The binder covered a mostly helical face of limonene-1,2-epoxide hydrolase from Mycolicibacterium vulneris. Charged side chains lined much of this surface, and beside them lay a patch of aromatic and other nonpolar residues on the neighboring strands and loops. The binder was an antibody Fv with a heavy chain (HC) and a light chain (LC). All structures and binding effects described here were computed estimates, which only experiments could confirm.

Target sequence: MSVEQTVLAMWKAVSERDWDTAHTFYAEDCVFIDVPVGSANAARGPDDIVRKLRISLDPLAAYVNHPGLILTNGSVAIFEHSETWTWLPGQSTVMHFVSVHKVLDGKITFWKDYWDMGG

Starting design: VH: EVQLQQSGPELVKPGASVKISCKASGYTFKNDNINWMKQSPEKSLEWIGEIILSRGSVTDNQKFKAKATLTVDKSSSTAYMQLKSLTSEDSAVYYCARWPRGYWGQGTSVTVSS VL: DIVLTQSPASLAVSLGQRATISCRASESIQYNGFYQLQWYQQKPGQPPKVLIYAASILQSGVPARFSGSGSGTDFSLNIHPVEEDDIAMYFCQQQNHRYTTFGGGTKLEIK

Co-folded model of the target and the binder:
Amino acid sequence: MSVEQTVLAMWKAVSERDWDTAHTFYAEDCVFIDVPVGSANAARGPDDIVRKLRISLDPLAAYVNHPGLILTNGSVAIFEHSETWTWLPGQSTVMHFVSVHKVLDGKITFWKDYWDMGG
Amino acid sequence: EVQLQQSGPELVKPGASVKISCKASGYTFKNDNINWMKQSPEKSLEWIGEIILSRGSVTDNQKFKAKATLTVDKSSSTAYMQLKSLTSEDSAVYYCARWPRGYWGQGTSVTVSS
Amino acid sequence: DIVLTQSPASLAVSLGQRATISCRASESIQYNGFYQLQWYQQKPGQPPKVLIYAASILQSGVPARFSGSGSGTDFSLNIHPVEEDDIAMYFCQQQNHRYTTFGGGTKLEIK
């Protein structure tokens, strides 16, 4: 799979909250950094990364990912997107962010999210 | 509606082992997880660890790593916690739960009597 | 590990008044842009019941007189107006991908 295909397939699995499929995309040495939390609390490897995602996303009544621009250069992808997080009927938040990924041999080895915390 | 059904109360001797079960009632969740907690009368809730039902992957609280072993029977979507080398300090109510919006099991009372 | 400190340990409040329970984390608990801090109610002989998740989101079926707030290290559960059904123990809880911790609990009574 190409770098772009790998990233889009992983995000499809996350969008469906299909954690077993999402787990298959992460290299054993993959690092996931959420900018507000920083690198000291990075998730490392597939089990940690999936646990990090589940903590945030499993509570949502609905979760919709809205893909935007994706650009690739070599092993790197930069993916602009937003998410609609629905907590209760009529209570939603739209989150905007950019994901930076590195991909080697069809596996994601690096993931860093830059969240727009202004809402 | 999902419920977690735990095995019944245990009265055991010091030095013994006990195995507590936790099963989702009438339904199996894909990608589901089970967390285990200890609650003693004089102490707050303590997290023991988490097991992923589909893969058996475990994240342990290091405090309990020598005491508790988490396992799963994937075919029945049943999680187990084995407590070993029991002492009076292990007397507590043990809960399984699915969180963060979690359903908690009814609890399993373990009494270690000398 | 992140230590959660609840205060007060015990609280007596008149019916119809406001009860406020504090939970302080030993370090910031921000996670994926949010605070993964839950509040639980536990009545005698029962398992804990979640009231609030992600610091401020009311669980379905929980009365609107319960609310959660806070950020960083300082969080509060508010009950207003207090009703007789609210006599219980209350716990805060945080989680991240590595571990989960609970506060020591607060007993709410009606005076």

Numbering runs sequentially along each chain and follows no antibody scheme. Binder residues carry HC or LC, and residues without a prefix belong to the target. At the start, the HC made salt bridges to D18, D20 and R51, while the LC lay against K52, I55, W85, W87 and M95. Each mutant was built on the working design, the best so far, and compared with it.

HC F29->R + HC S57->Q + LC Y99->F was predicted to boost binding. In CDR-H1, HC F29 had made no steady contact, whereas arginine formed a salt bridge with D58 and a hydrogen bond to its backbone, despite the like charge of R17 nearby. HC Q57 replaced serine's hydrogen bond to D47 with packing and a bond to that residue's backbone, and LC F99 only grazed R51. The salt bridge was a plausible source of the gain, but no mutation was tested alone. All three entered the working design.

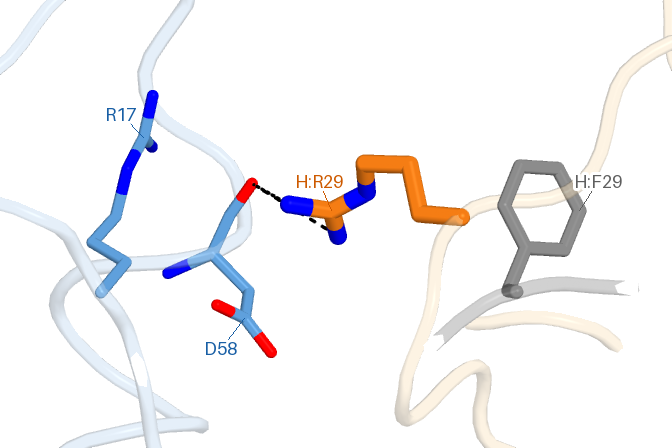
HC F29->R is shown near R17 and D58, with the old side chain gray, the new one orange and target residues blue. Only one of the repeated predictions is pictured each time, with dashes for its possible hydrogen bonds; only those that persist from model to model count as bonds in the text.

The calculation favored LC G33->P, which was also carried forward. Glycine at this CDR-L1 position had scarcely reached M117, but proline packed against M95, F97, W115 and M117. Its ring probably supplied the nonpolar surface that this patch could bury, and it may have stiffened the loop as well.

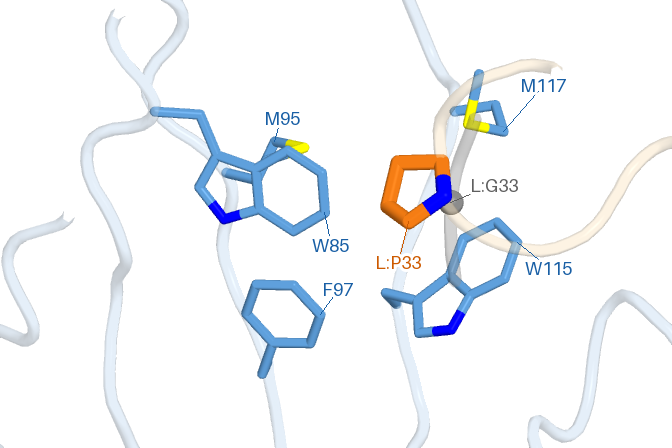
LC G33->P is shown with W85, M95, F97, W115 and M117.

LC Q36->E left predicted binding about the same and was not kept. Both side chains rested on I55. They are similar in shape, and the added charge found no partner.

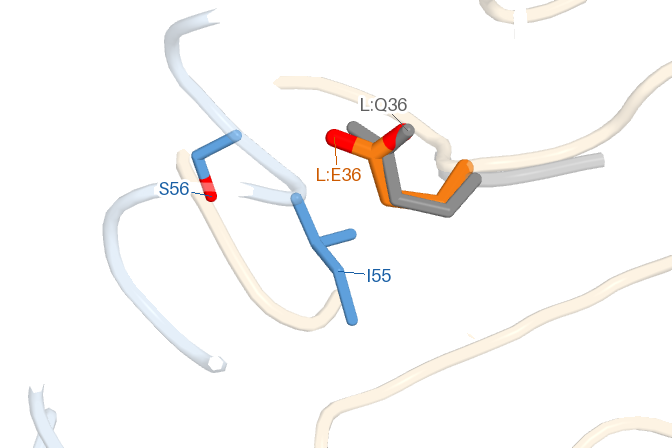
LC Q36->E is shown beside I55 and S56.

HC I52->Q + HC P100->N + LC I57->H was disfavored by the calculation. HC I52 had packed on R54, but glutamine only brushed R54 and D47. In CDR-H3, HC N100 lost proline's contact with P59, while LC H57 still lay against W87. HC E50 also lost a salt bridge to R54, although HC N31 gained a backbone hydrogen bond there. Trading nonpolar packing for polar groups with little to bind may have been the cost.

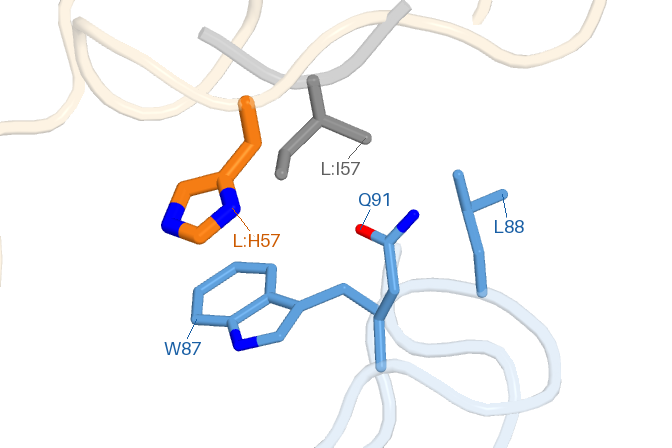
LC I57->H is shown with W87, L88 and Q91.

With LC Y31->H + LC Y53->T + LC R98->G, binding was predicted to diminish. LC H31 kept tyrosine's packing on K52 and I55 and added a hydrogen bond to S56. However, LC T53 no longer reached P59 or W87, and LC G98 gave up arginine's hydrogen bond to N41. LC N96 and LC H97 also lost their backbone hydrogen bonds to R51, suggesting that the flexible glycine had unsettled CDR-L3.

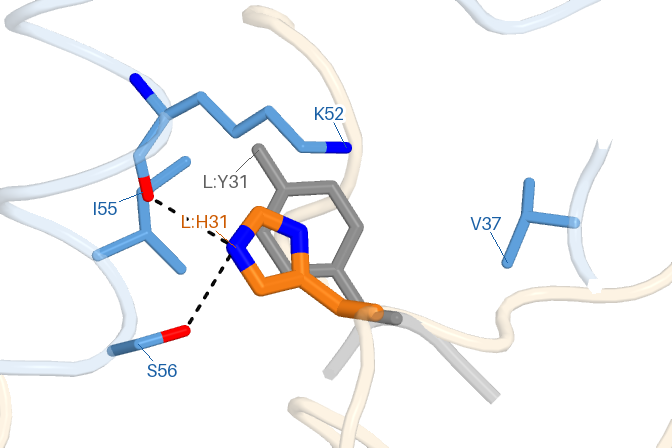
LC Y31->H is shown with V37, K52, I55 and S56.

The calculation strongly disfavored HC N31->G + LC Y31->F + LC R98->P. HC G31 exchanged packing on W19 for a backbone hydrogen bond to D20. LC F31 still packed on K52 and I55 but lacked the backbone bond to K52, and LC P98 lost the bond to N41. Packing on R51, R54 and T93 disappeared elsewhere. Glycine and proline both alter backbone preferences, so distorted loops were a possible cause.

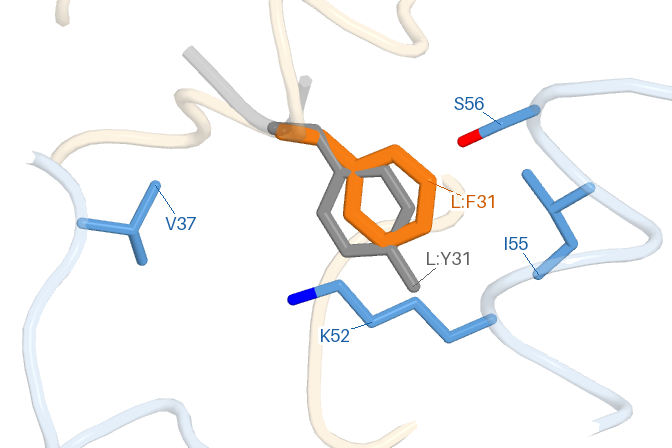
LC Y31->F is shown with V37, K52, I55 and S56.

HC R29->S + HC R55->P + HC P100->K was predicted to diminish binding sharply. The mutant could not be placed reliably on the target, so its contacts were unknown. It removed the side chains that had formed salt bridges to D58 and D20 and packed on P59, and those combined losses may have been too much.

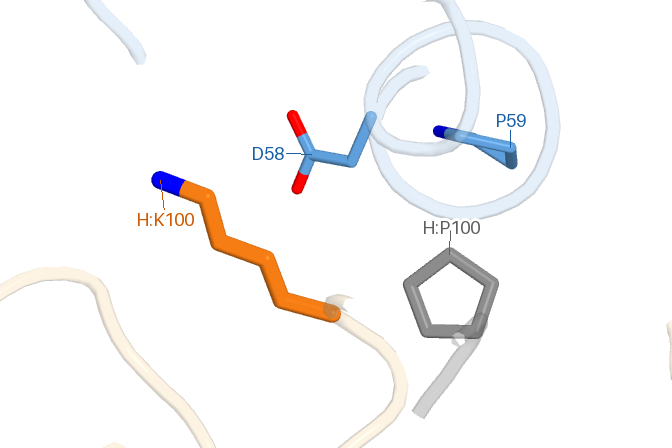
HC P100->K is shown near D58 and P59, with the mutant laid onto the working design's pose.

HC R55->Y on its own was disfavored. In CDR-H2, arginine had paired with D20 and both packed on and hydrogen bonded to H23, whereas tyrosine made only glancing contact with D20. This acidic spot appeared to suit a long, positive side chain better than a neutral ring.

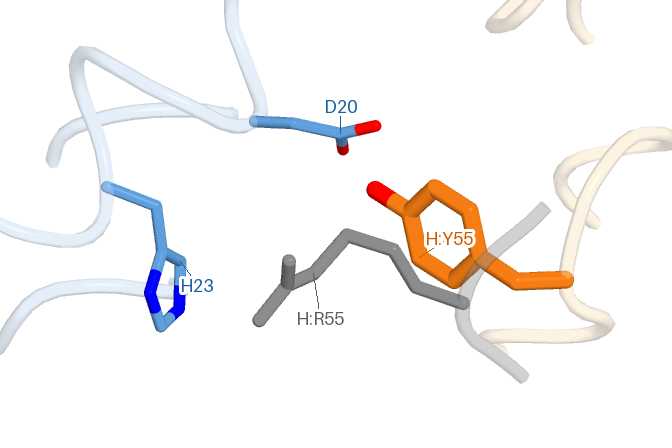
HC R55->Y is shown with D20 and H23.

LC N32->L made no appreciable difference to predicted binding and was set aside. Asparagine had hydrogen bonded to S56 and packed on S56 and W85. Leucine kept W85 and reached M95, F97 and W115. Its neighbors adjusted: LC Y31 and LC Q36 moved their contacts from I55 to S56, and LC P33 lost W115. The gains and losses seemed to cancel.

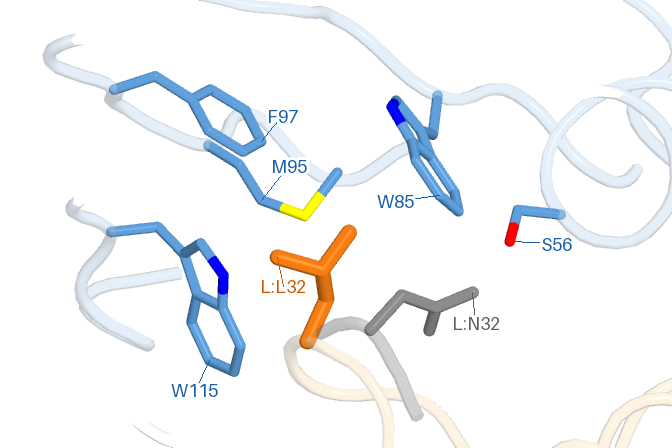
LC N32->L is shown with S56, W85, M95, F97 and W115.

A large drop in binding was predicted for HC Q57->L + LC I57->P + LC N96->R. The original residues had packed on D47, packed on W87 and made a backbone hydrogen bond to R51, respectively. No dependable model of the new complex emerged, so contacts could not explain the result. Placing an arginine near R51 or a proline in CDR-L2 could each have been disruptive.

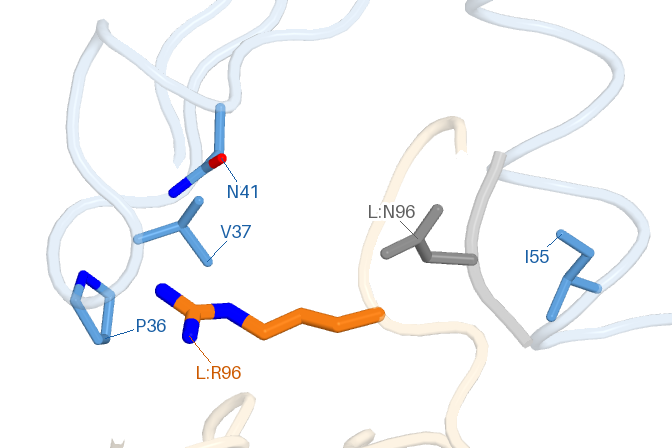
LC N96->R is shown with P36, V37, N41 and I55.

The calculation was indifferent to HC N31->D, and the working design stayed as it was. Asparagine had packed on W19, and the similarly sized aspartate touched it more lightly, apparently at little cost.

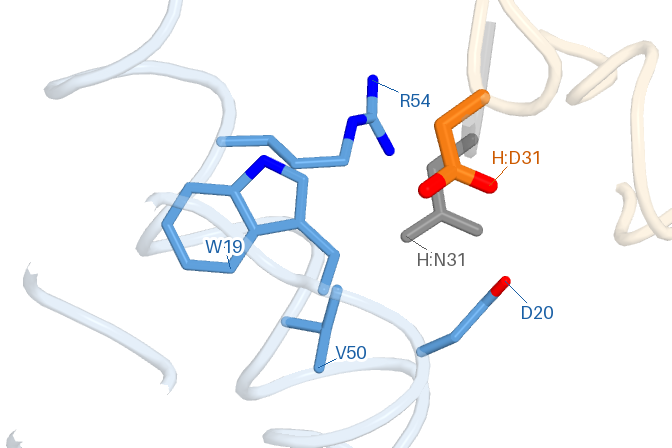
HC N31->D is shown with W19, D20, V50 and R54.

LC Y53->L also left predicted binding essentially unchanged and was not adopted. The framework tyrosine had lain against P59 and W87, while leucine held no lasting contact. A contact seen in a model may therefore contribute little.

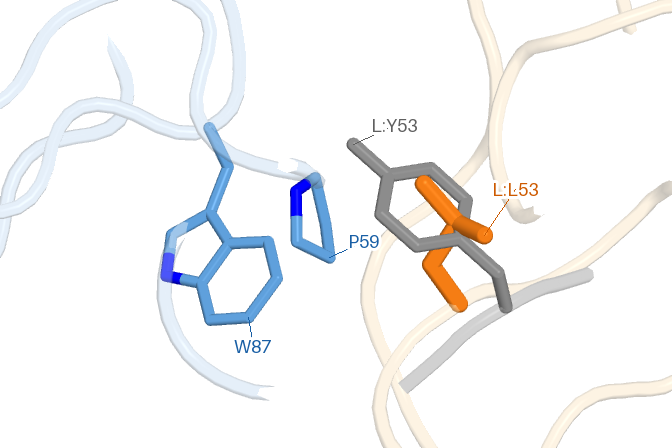
LC Y53->L is shown with P59 and W87.

LC Q30->F was predicted to diminish binding. In CDR-L1, glutamine had packed on V37 and W115. Phenylalanine kept V37 and exchanged W115 for P36 and M117, while LC N32 gained a hydrogen bond to D34. These contacts did not clearly account for the decline.

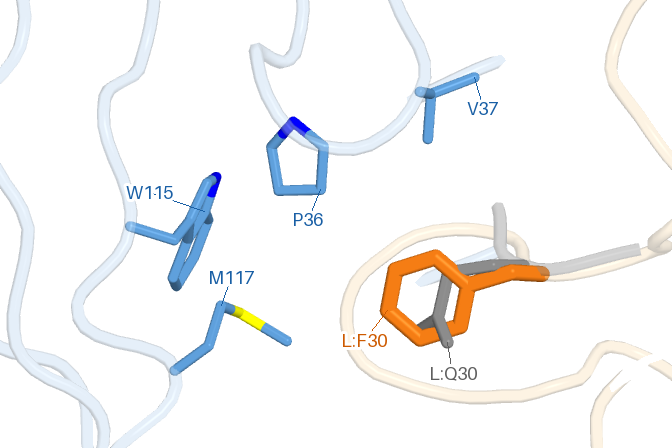
LC Q30->F is shown with P36, V37, W115 and M117.

LC Y53->D was neither favored nor disfavored, and tyrosine was retained. Aspartate lost W87 and hardly reached P59, and HC I52 came away from R54. Since both leucine and aspartate were tolerated, the ring seemed dispensable here.

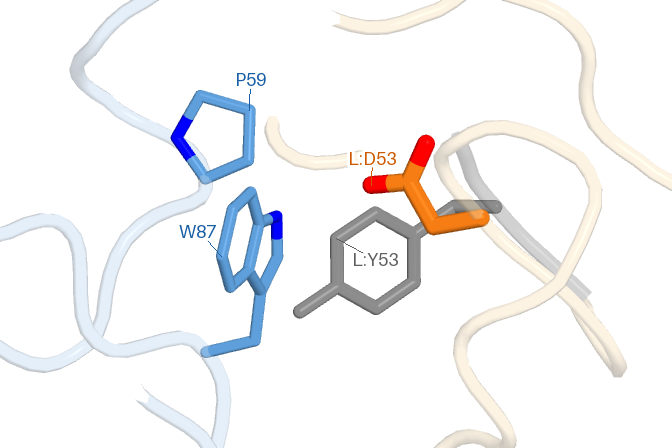
LC Y53->D is shown with P59 and W87.

HC N31->D + HC Q57->S + LC Y31->V was favored by the calculation and became the working design. HC D31 still packed on W19, though close to the like charge of D20. HC S57 restored the original hydrogen bond to D47 in place of glutamine's packing. LC V31 kept the backbone bond to K52 but shed tyrosine's packing on K52 and I55. Elsewhere, HC S54 gained a hydrogen bond to D20 and HC I52 lost contact with R54. Because HC N31->D alone had been neutral, the gain probably came from the other mutations or from the combination.

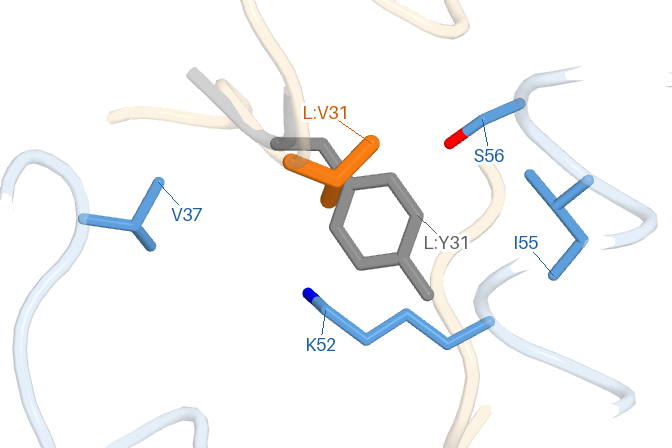
LC Y31->V is shown with V37, K52, I55 and S56.

That mutant was the best overall, with a confidently modelled interface and much better predicted binding than the start. It carried HC F29->R + HC N31->D + LC Y31->V + LC G33->P + LC Y99->F, with HC position 57 back at serine.

Final design: VH: EVQLQQSGPELVKPGASVKISCKASGYTRKDDNINWMKQSPEKSLEWIGEIILSRGSVTDNQKFKAKATLTVDKSSSTAYMQLKSLTSEDSAVYYCARWPRGYWGQGTSVTVSS VL: DIVLTQSPASLAVSLGQRATISCRASESIQVNPFYQLQWYQQKPGQPPKVLIYAASILQSGVPARFSGSGSGTDFSLNIHPVEEDDIAMYFCQQQNHRFTTFGGGTKLEIK

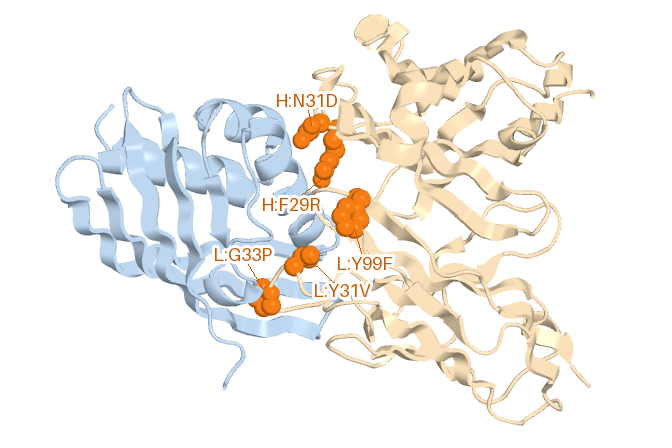
The final complex is shown with the target pale blue, the binder pale orange and side chains that differ from the start as orange spheres.

On the charged part of this target, the predictions favored complementary charges and short hydrogen bonding side chains. HC R55 against D20 and H23 had the most direct support. HC R29 paired with D58, HC E50 with R51 and R54, and HC S54 and HC S57 with D20 and D47, although none of these was tested singly.

On the nonpolar patch, the predictions favored compact LC P33 against M95 and W115, the only mutation to improve the design alone. LC F34 and LC I57 covered W87, HC P100 met P59, and LC H97 lay along N41 to A43, R51 and K52. Small LC V31 sufficed beside K52, and LC positions 32, 36 and 53 tolerated the alternatives tried.

The predictions argued against an aromatic ring at HC 55 or LC 30. With less certainty, because the mutations came in groups, they also discouraged polar replacements for HC P100 and glycine or proline at LC 98.